Designing an antibody against a DUF1653 protein

Our target is a DUF1653 domain-containing protein from Fusobacteriaceae: MKNLWRNKKNGKLYEVLSTAINATNKDDGVIMVLYTIDNRLFVREYNEFLVKFERSEFSSDIVEKLKSEI

Our starting binder is an antibody Fv: VH: QVQLVQSGAEVKKPGASVKVSCKASGYTSTNQLLNWVRQAPGQGLEWIGWISMGYDAYKYNEKFKGRVTMTRDTSISTAYMELSRLRSDDTAVYYCATWENKKRSYKYYWGQGTLVTVSS VL: DIQMTQSPSSLSASVGDRVTITCKASQNIEFFLAWFQQKPGKAPKALIYSIPLLQSGVPSRFSGSGSGTDFTLTISSLQPEDFATYYCQQDEFGPWTFGQGTKLEIK

The predicted pose of the binder on its target:
Amino acid sequence: MKNLWRNKKNGKLYEVLSTAINATNKDDGVIMVLYTIDNRLFVREYNEFLVKFERSEFSSDIVEKLKSEI
Amino acid sequence: QVQLVQSGAEVKKPGASVKVSCKASGYTSTNQLLNWVRQAPGQGLEWIGWISMGYDAYKYNEKFKGRVTMTRDTSISTAYMELSRLRSDDTAVYYCATWENKKRSYKYYWGQGTLVTVSS
Amino acid sequence: DIQMTQSPSSLSASVGDRVTITCKASQNIEFFLAWFQQKPGKAPKALIYSIPLLQSGVPSRFSGSGSGTDFTLTISSLQPEDFATYYCQQDEFGPWTFGQGTKLEIK
């Protein structure tokens, strides 16, 4: 569904899993992005995610499909 | 509360450039993105791109790459959209707009619009 | 690019009618969809962001439903002030793209 996203600073590709709603008292209701690399989960505010990441031409589905083809 | 105030109407000849300003007040986050959207007379809405007010970051609609430049002046909380090599079909009302990711409100704020007329 | 297709392009209805406007995305956008109302000479006004969040100050007769690719805006009892053009807009992690608009005319 969603493409892999490249962190502009380190060049690594992350998968966006979902969005979530921050339930902390300070930021209650703020939409967050949940993303992963190497089975480690990260959370970042939605607009900040868009600033620091760019969509790549690769998606997890496309990468998996390419790996299964010979 | 966020308030967006844009510069006044402009009349330009084909081949010229136009620079529209959008002064923002009431921002509470450096993460906010200022979007630019245009609407030709009698037509729908077309996204041009966004610029971050807090970071040196932007994204342009591919249609406008090579002709659009977005900049900002943080000292006066103002963003700019410059469109070059103007054609008659660039005649439109140009809007700045932002979406606020805050406290379950998720409000949109729009500037009043800037009419840019391109005619010979 | 995600394409947003609205239908109908125009619609006539009477005060008190139930009105439904549809929006179809060219790919799955989950629920990252907003509805806007625009009156002549005015900037668009947000009605609904991410189903089912009604924007503050928007009357409860407006509601949104759907997910994935098919979305609807419903006005349960049309009022005279609802004469406007309505746009859907997708907001899935990137460029805003808008439907072509639906012009709602009051009989």
């Amino acid at each position: 569904m969603k493409n892999l996203w490249r962190n502009k600073k380190n060049g690594k590709l992350y998968e966006v899993l979902s969005t979530a709603i921050n339930a902390t008292n300070k930021d209650d209701g703020v939409i967050m992005v949940l993303y992963t690399i190497d089975n480690r989960l990260f959370v970042r505010e939605y607009n900040e995610f868009l600033v620091k990441f760019e969509r790549s031409e690769f998606s997890s589905d496309i990468v998996e499909k390419l790996k299964s083809e010979i | 509360q966020v308030q967006l105030v844009q510069s006044g109407a402009e009349v330009k000849k084909p081949g010229a450039s136009v620079k529209v300003s959008c002064k923002a007040s009431g921002y509470t986050s450096t993460n906010q993105l200022l979007n630019w959207v245009r609407q030709a007379p009698g037509q729908g809405l077309e996204w041009i791109g966004w610029i971050s007010m807090g970071y040196d970051a932007y994204k342009y609609n591919e249609k406008f790459k090579g002709r659009v430049t977005m900049t900002r002046d943080t000292s006066i909380s103002t963003a700019y959209m410059e469109l070059s090599r103007l054609r008659s079909d660039d005649t439109a009302v140009y809007y700045c707009a932002t979406w606020e990711n805050k406290k379950r409100s998720y409000k949109y704020y729009w500037g009043q619009g800037t009419l840019v007329t391109v005619s010979s | 690019d995600i394409q947003m297709t609205q239908s109908p392009s125009s619609l006539s209805a009477s005060v008190g009618d139930r009105v439904t406007i549809t929006c179809k995305a060219s790919q799955n956008i989950e629920f990252f969809l907003a509805w806007f109302q625009q009156k002549p000479g005015k900037a668009p006004k947000a009605l609904i962001y991410s189903i089912p969040l009604l924007q503050s100050g928007v009357p409860s007769r407006f509601s949104g439903s759907g997910s994935g690719t098919d979305f609807t805006l419903t006005i349960s009892s049309l009022q005279p002030e609802d004469f406007a053009t309505y746009y859907c807009q997708q907001d899935e992690f990137g460029p805003w793209t808008f439907g072509q608009g639906t012009k709602l005319e009051i009989k």

The site combines a target helix, Y46 to K52, with strands carrying W5, T19, I31 and E45, and a loop around D27. At the outset, the heavy chain meets the helix and the stretch around I31, while the light chain reaches W5, T19, Y46 and R55. Numbering runs sequentially along each chain. All structures and binding effects here are computed, and none has been tested experimentally. We compare each mutant with the incumbent, the best design so far.

1. We begin with heavy N31Y and light E92D. Heavy N31, in CDR-H1, hydrogen-bonds to target E45 and E48; light E92 makes a backbone hydrogen bond to target R55. Compared with the start, this mutant shows a predicted gain in affinity and becomes the incumbent. The tyrosine lies along target N47, E48, V51 and K52, hydrogen-bonding to K52, while the aspartate trades R55 for target M1. Broader coverage of the helix may explain the gain, though the changes come together.

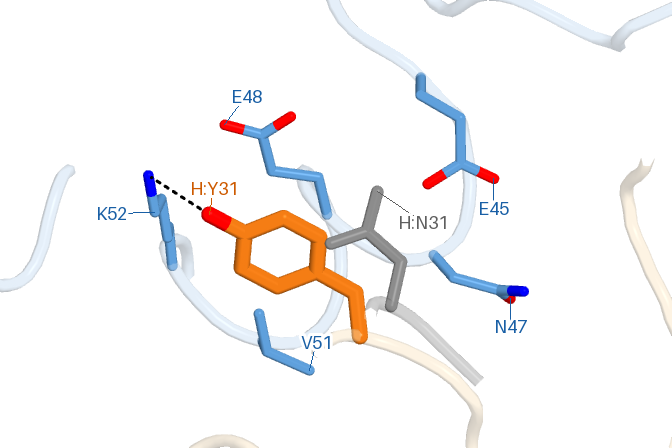
Heavy N31Y beside target E45, E48, V51 and K52, with the old side chain gray, the new one orange and target residues blue. Each close-up shows one of several predicted models, with close polar atoms joined by dashes; the description keeps to bonds found in a majority of the models.

2. Next come light F32L and L53N. F32, in CDR-L1, rests against target T19 and I31; L53 has no lasting contact. With these changes, the binder is expected to grip more tightly, and we carry both forward. The leucine keeps T19, the asparagine stays clear, and light E30 now touches target S18 and hydrogen-bonds to the T19 backbone. Perhaps the smaller side chain lets this loop settle against the strand.

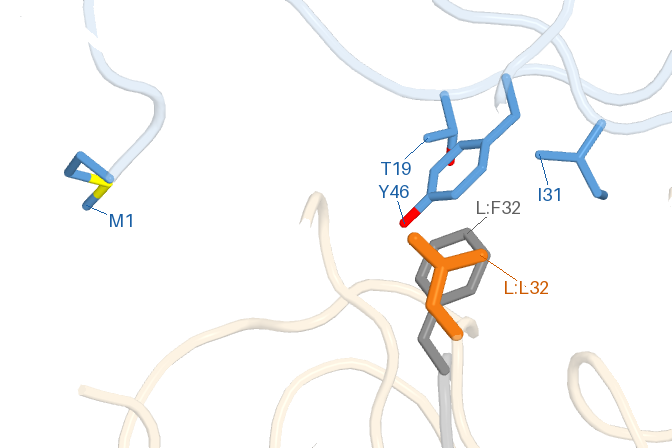
Light F32L with target T19, I31 and Y46.

3. Now take heavy L33M and light S50Y. Heavy L33 touches target L50, and light S50 grazes target I31. What this pair does, in the model, is reduce binding. The methionine adds target V51, and the tyrosine reaches target T19, I21 and I31, hydrogen-bonding to T19. These added contacts do not explain the loss.

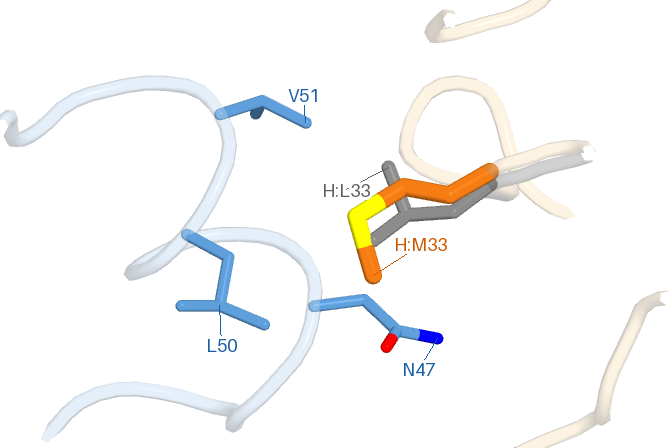
Heavy L33M with target N47, L50 and V51.

4. We try heavy Y106T and light E30G. Y106 has no persistent contact in this model; E30 forms a salt bridge with target K2, touches S18 and hydrogen-bonds to T19. Following these changes, the complex is predicted to be about equally stable, so the incumbent stays. The threonine brushes target G29 and the glycine loses the glutamate's contacts. Light L32 picks up target I31 and Y46, which may compensate.

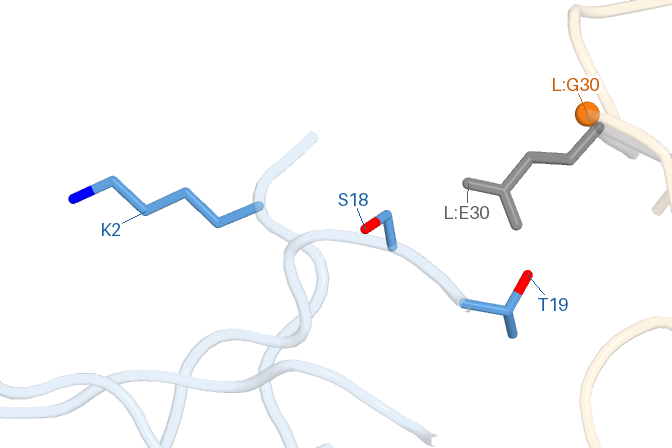
Light E30G with target K2, S18 and T19.

5. Consider heavy Y31L and Y55F. Y31 spans the target helix from N47 to K52, and Y55, in CDR-H2, leans on target V51 and K52. Against the incumbent, this mutant shows a computed loss of affinity. The leucine retains only E48, the phenylalanine only V51. Shrinking the footprint on the helix is a likely cause.

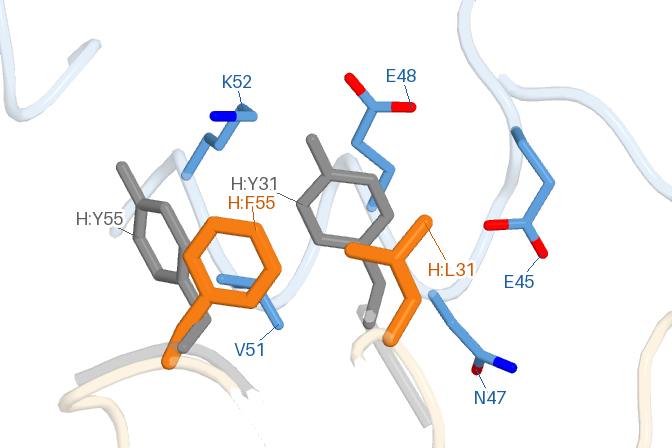
Heavy Y31L and Y55F with target N47, E48, V51 and K52.

6. Here we make heavy Y31W and light F93L. Y31 covers the helix and hydrogen-bonds to target K52; F93, in CDR-L3, sits among target K2, W5, V16, T19, V33, Y46 and F49. The binder is expected to hold on about as tightly as the incumbent, which remains. Tryptophan preserves the coverage without the hydrogen bond. Leucine keeps much of the hydrophobic patch, adds target L50 and retains backbone hydrogen bonds to Y46 and R55. Both seem reasonable stand-ins, although opposing effects could cancel.

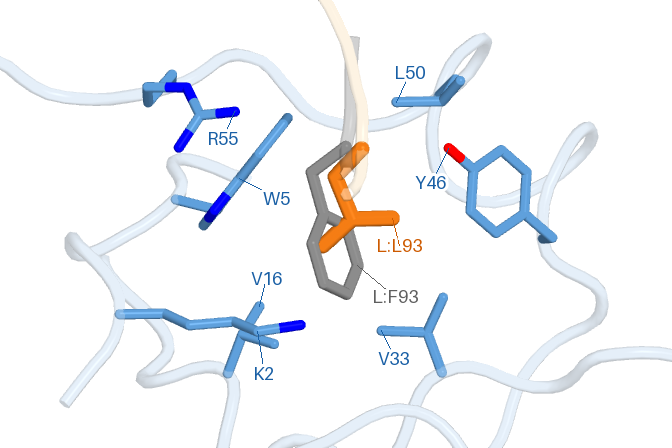
Light F93L with target W5, V16, V33, Y46 and L50.

7. We pair light F93L with heavy S52A. F93 occupies that hydrophobic patch, and S52 just grazes target V51. The predicted effect is to boost binding, and this is our new incumbent. The leucine touches target W5, Y46 and L50 with its backbone bonds intact; the alanine still only grazes V51. Shedding a hydroxyl beside a nonpolar residue might help, but the contacts offer no clear explanation, and neither change is isolated.

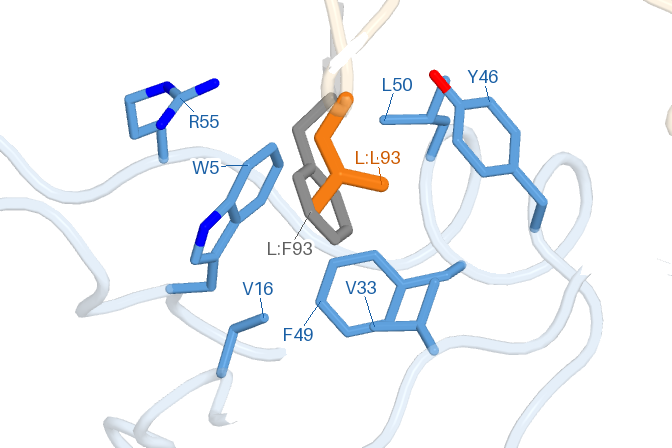
Light F93L with target W5, Y46, L50 and R55.

8. Next are heavy Y106W and light F31T. Y106, in CDR-H3, lies against target G29 and I31, and light F31 against target I21 and I31. The resulting complex is modeled as less stable. The tryptophan exchanges G29 for target Y46, and the threonine loses contact. Uncovering the target isoleucines plausibly costs binding, though the bulkier tryptophan may contribute.

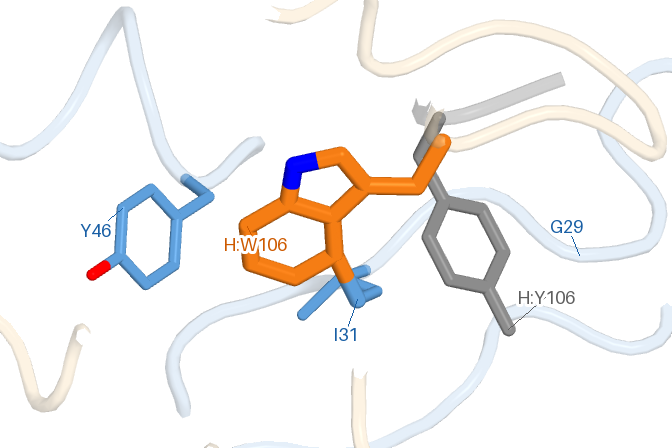
Heavy Y106W with target G29, I31 and Y46.

9. We turn to heavy K103Q and light G94T. K103 touches target D27 and hydrogen-bonds to the N25 backbone; G94 bonds through its backbone to target R55. Relative to the incumbent, predicted affinity falls. The glutamine keeps the lysine's contacts and adds target D28. However, light positions 93 and 94 both lose their bonds to R55, and light D91 loses one to target Y46. A branched residue may disturb the backbone shape that glycine allows.

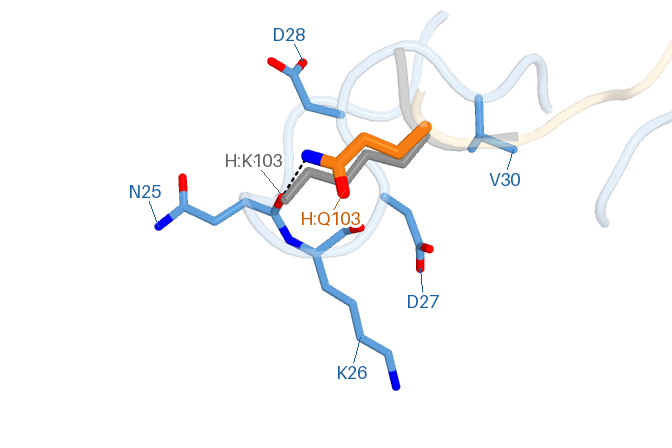
Heavy K103Q with target N25, D27 and D28.

10. Now we make heavy K103P and R104G. K103 meets target N25 and D27, while R104 only skims target D28. The binder should, by prediction, grip about as tightly as before, and we keep the incumbent. The proline touches target D27 and V30 without the N25 bond, and the glycine makes no contact. Apparently these positive charges are dispensable, even beside an acidic loop.

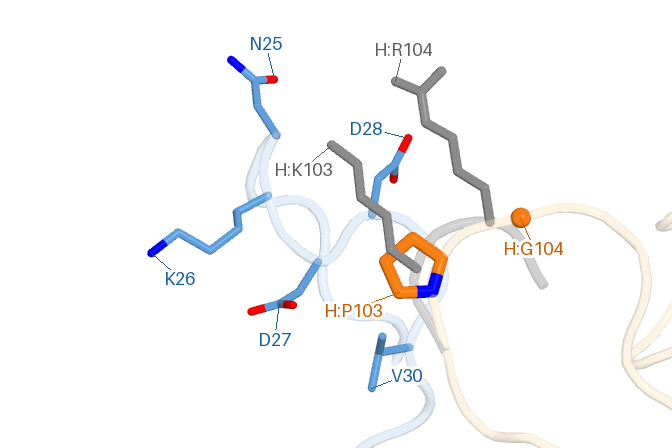
Heavy K103P and R104G with target N25, D27, D28 and V30.

11. This mutant combines heavy K103P with light P52S. K103 again starts against target N25 and D27; P52 is out of contact. The computed effect is to leave binding roughly as it was, so neither is adopted. The proline meets D27 and V30, the serine stays clear, and heavy R104 takes over the bond to N25. This loop seems able to engage in several ways.

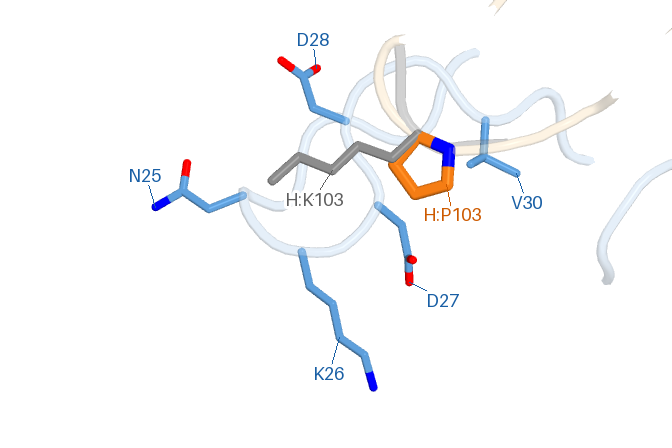
Heavy K103P with target N25, D27 and V30.

12. Take heavy Y55K and light Q55E. The tyrosine contacts target V51 and K52; the glutamine has no regular partner. Afterward, the modeled complex is about equally stable, and the incumbent stands. The lysine keeps only V51 and the glutamate makes no contact. So the ring here looks optional, which points toward heavy Y31L as the costlier change in mutant 5.

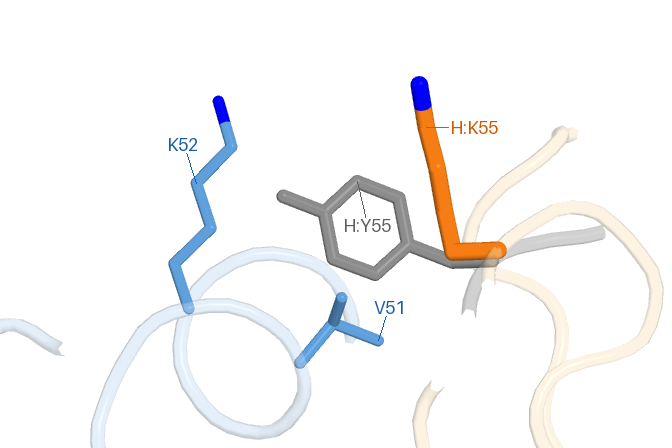
Heavy Y55K with target V51 and K52.

13. Next we have heavy L33I and light F31D. L33 touches target N47 and L50; F31 covers target I21 and I31. Compared with the incumbent, the mutant shows a predicted loss of affinity. The isoleucine adds target V51, while the aspartate makes no contact. As in mutant 8, losing the light F31 ring is a likely cause, although both replacements of heavy L33 also occur in poorer mutants.

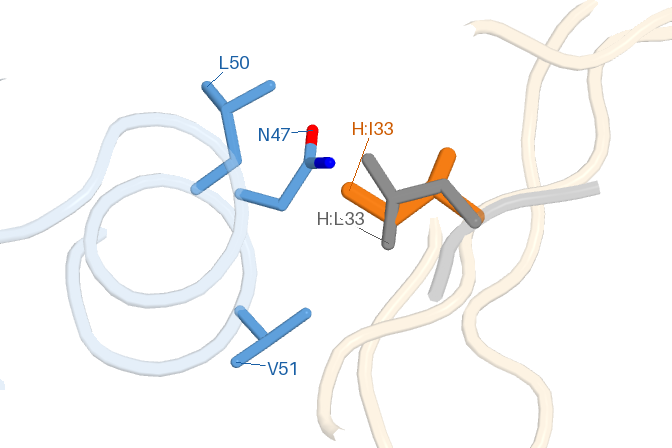
Heavy L33I with target N47, L50 and V51.

14. We try heavy Y31K and Y106L. Y31 lies along the target helix, and Y106 meets target G29 and I31. With these in place, the binder is expected to grip more loosely. The lysine reaches only target E48, the leucine only I31. This echoes mutant 5: a charge complementary to E48 seems a poor substitute for a broad aromatic face.

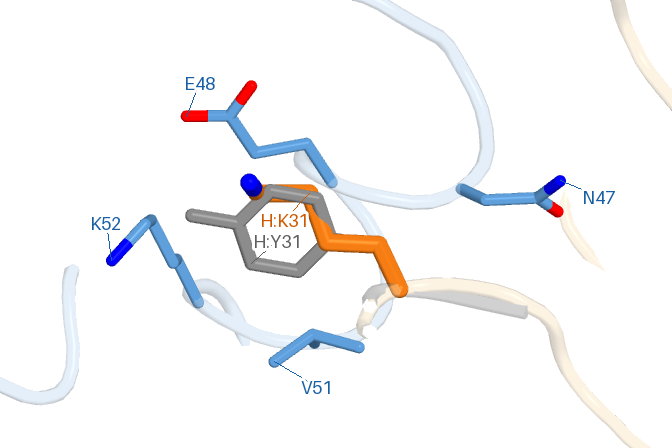
Heavy Y31K with target N47, E48, V51 and K52.

15. Consider heavy A52Q and light D91E. A52 brushes target V51; D91 hydrogen-bonds to target Y46 through both backbone and side chain. What the pair does, by calculation, is weaken binding. The glutamate keeps only the backbone bond. The glutamine presses on V51, while heavy W50 and A57 lose that contact. Either a misplaced carboxylate or crowding at the helix could be responsible.

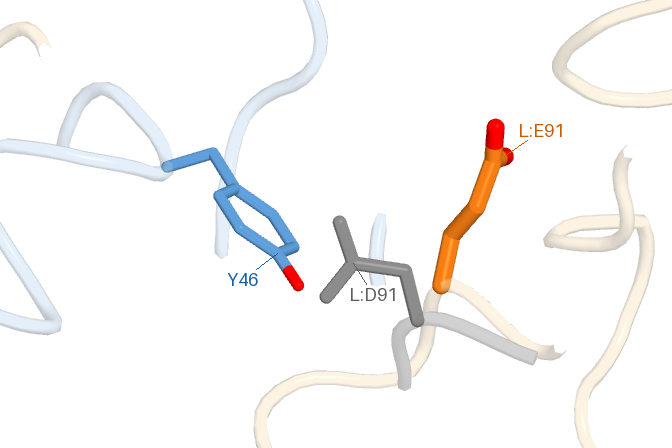
Light D91E with target Y46.

16. Here the changes are heavy A57V and N101H. A57 touches target V51. N101, in CDR-H3, nestles against target V30, I31 and E45, hydrogen-bonding to E45 and the I31 backbone. The complex is now predicted to be far less stable. The valine keeps V51, but the histidine retains only V30 and loses both bonds. A compact amide can donate and accept hydrogen bonds together, and the larger ring probably cannot match its geometry.

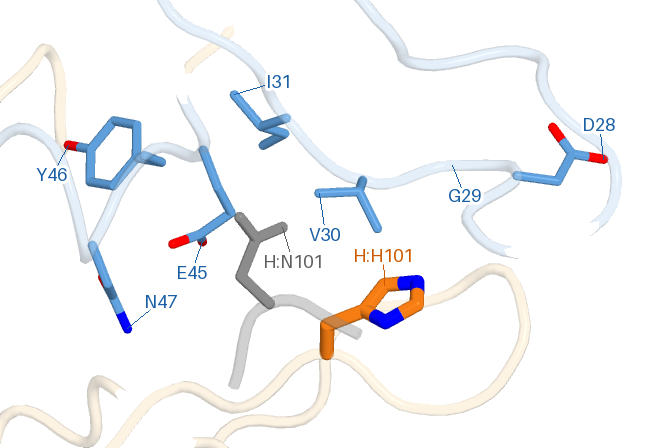
Heavy N101H with target V30, I31 and E45.

17. We test heavy Y55V and Y106S. Y55 rests on target V51 and K52, Y106 on target G29 and I31. Predicted affinity is essentially unchanged, so the incumbent stays. The valine keeps V51 and the serine only skims G29. Together with mutants 4 and 12, this suggests that neither ring is essential.

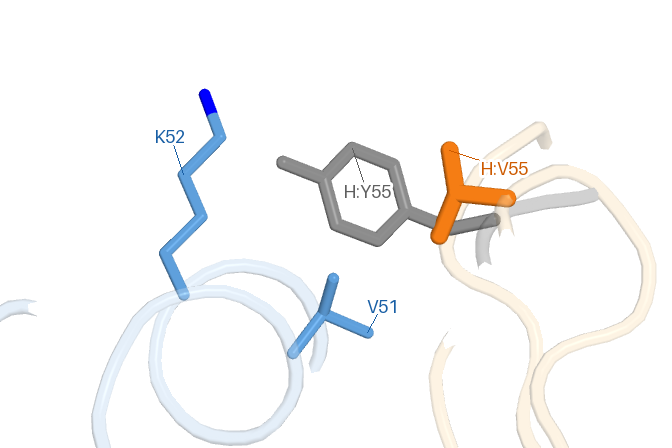
Heavy Y55V with target V51 and K52.

18. Now take heavy W50I and K102R. W50, in CDR-H2, covers target L50 and V51; K102 grazes target V30. The modeled binder holds the target more loosely than the incumbent does. The arginine still just grazes V30, while the isoleucine loses contact. It is probably too short to cover the helix's hydrophobic face.

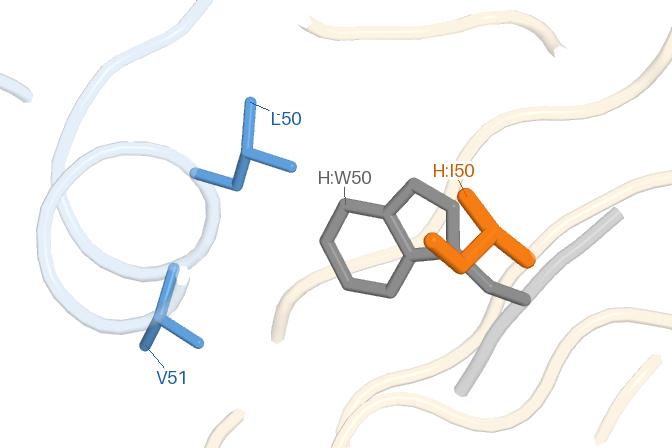
Heavy W50I with target L50 and V51.

The best design overall is mutant 7, carrying heavy N31Y and S52A with light F32L, L53N, E92D and F93L. It is predicted to bind far better than the start, with moderate confidence in the modeled interface.

Its sequence is: VH: QVQLVQSGAEVKKPGASVKVSCKASGYTSTYQLLNWVRQAPGQGLEWIGWIAMGYDAYKYNEKFKGRVTMTRDTSISTAYMELSRLRSDDTAVYYCATWENKKRSYKYYWGQGTLVTVSS VL: DIQMTQSPSSLSASVGDRVTITCKASQNIEFLLAWFQQKPGKAPKALIYSIPNLQSGVPSRFSGSGSGTDFTLTISSLQPEDFATYYCQQDDLGPWTFGQGTKLEIK

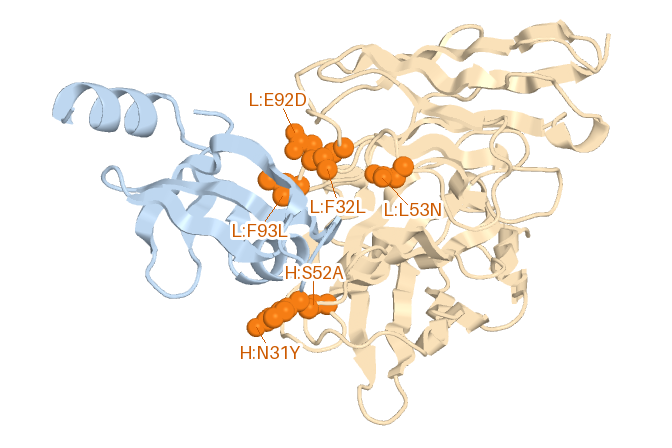
The whole final complex, with the target pale blue, the binder pale orange and side chains that differ from the start as orange spheres.

So what does this target want? With the caution that every change was tested in a pair, the predictions favor broad coverage of its helix: a large aromatic at heavy 31, tryptophan at heavy 50, leucine at heavy 33 and a small residue at heavy 52. They favor asparagine at heavy 101, bonding to target E45 and the I31 backbone. On the light chain, they favor phenylalanine at 31 over target I21 and I31, leucine at 32 by T19, aspartate at 91 for Y46, a hydrophobic residue such as leucine at 93 against W5, Y46 and L50, and glycine at 94 beside R55.

Heavy 55, 103, 104 and 106 and light 30 appear more forgiving. The predictions argue against nonaromatic residues at heavy 31, small polar ones at light 31, and extra bulk where a compact residue holds a hydrogen bond, above all at heavy 101. Added contacts alone do not promise better predicted binding.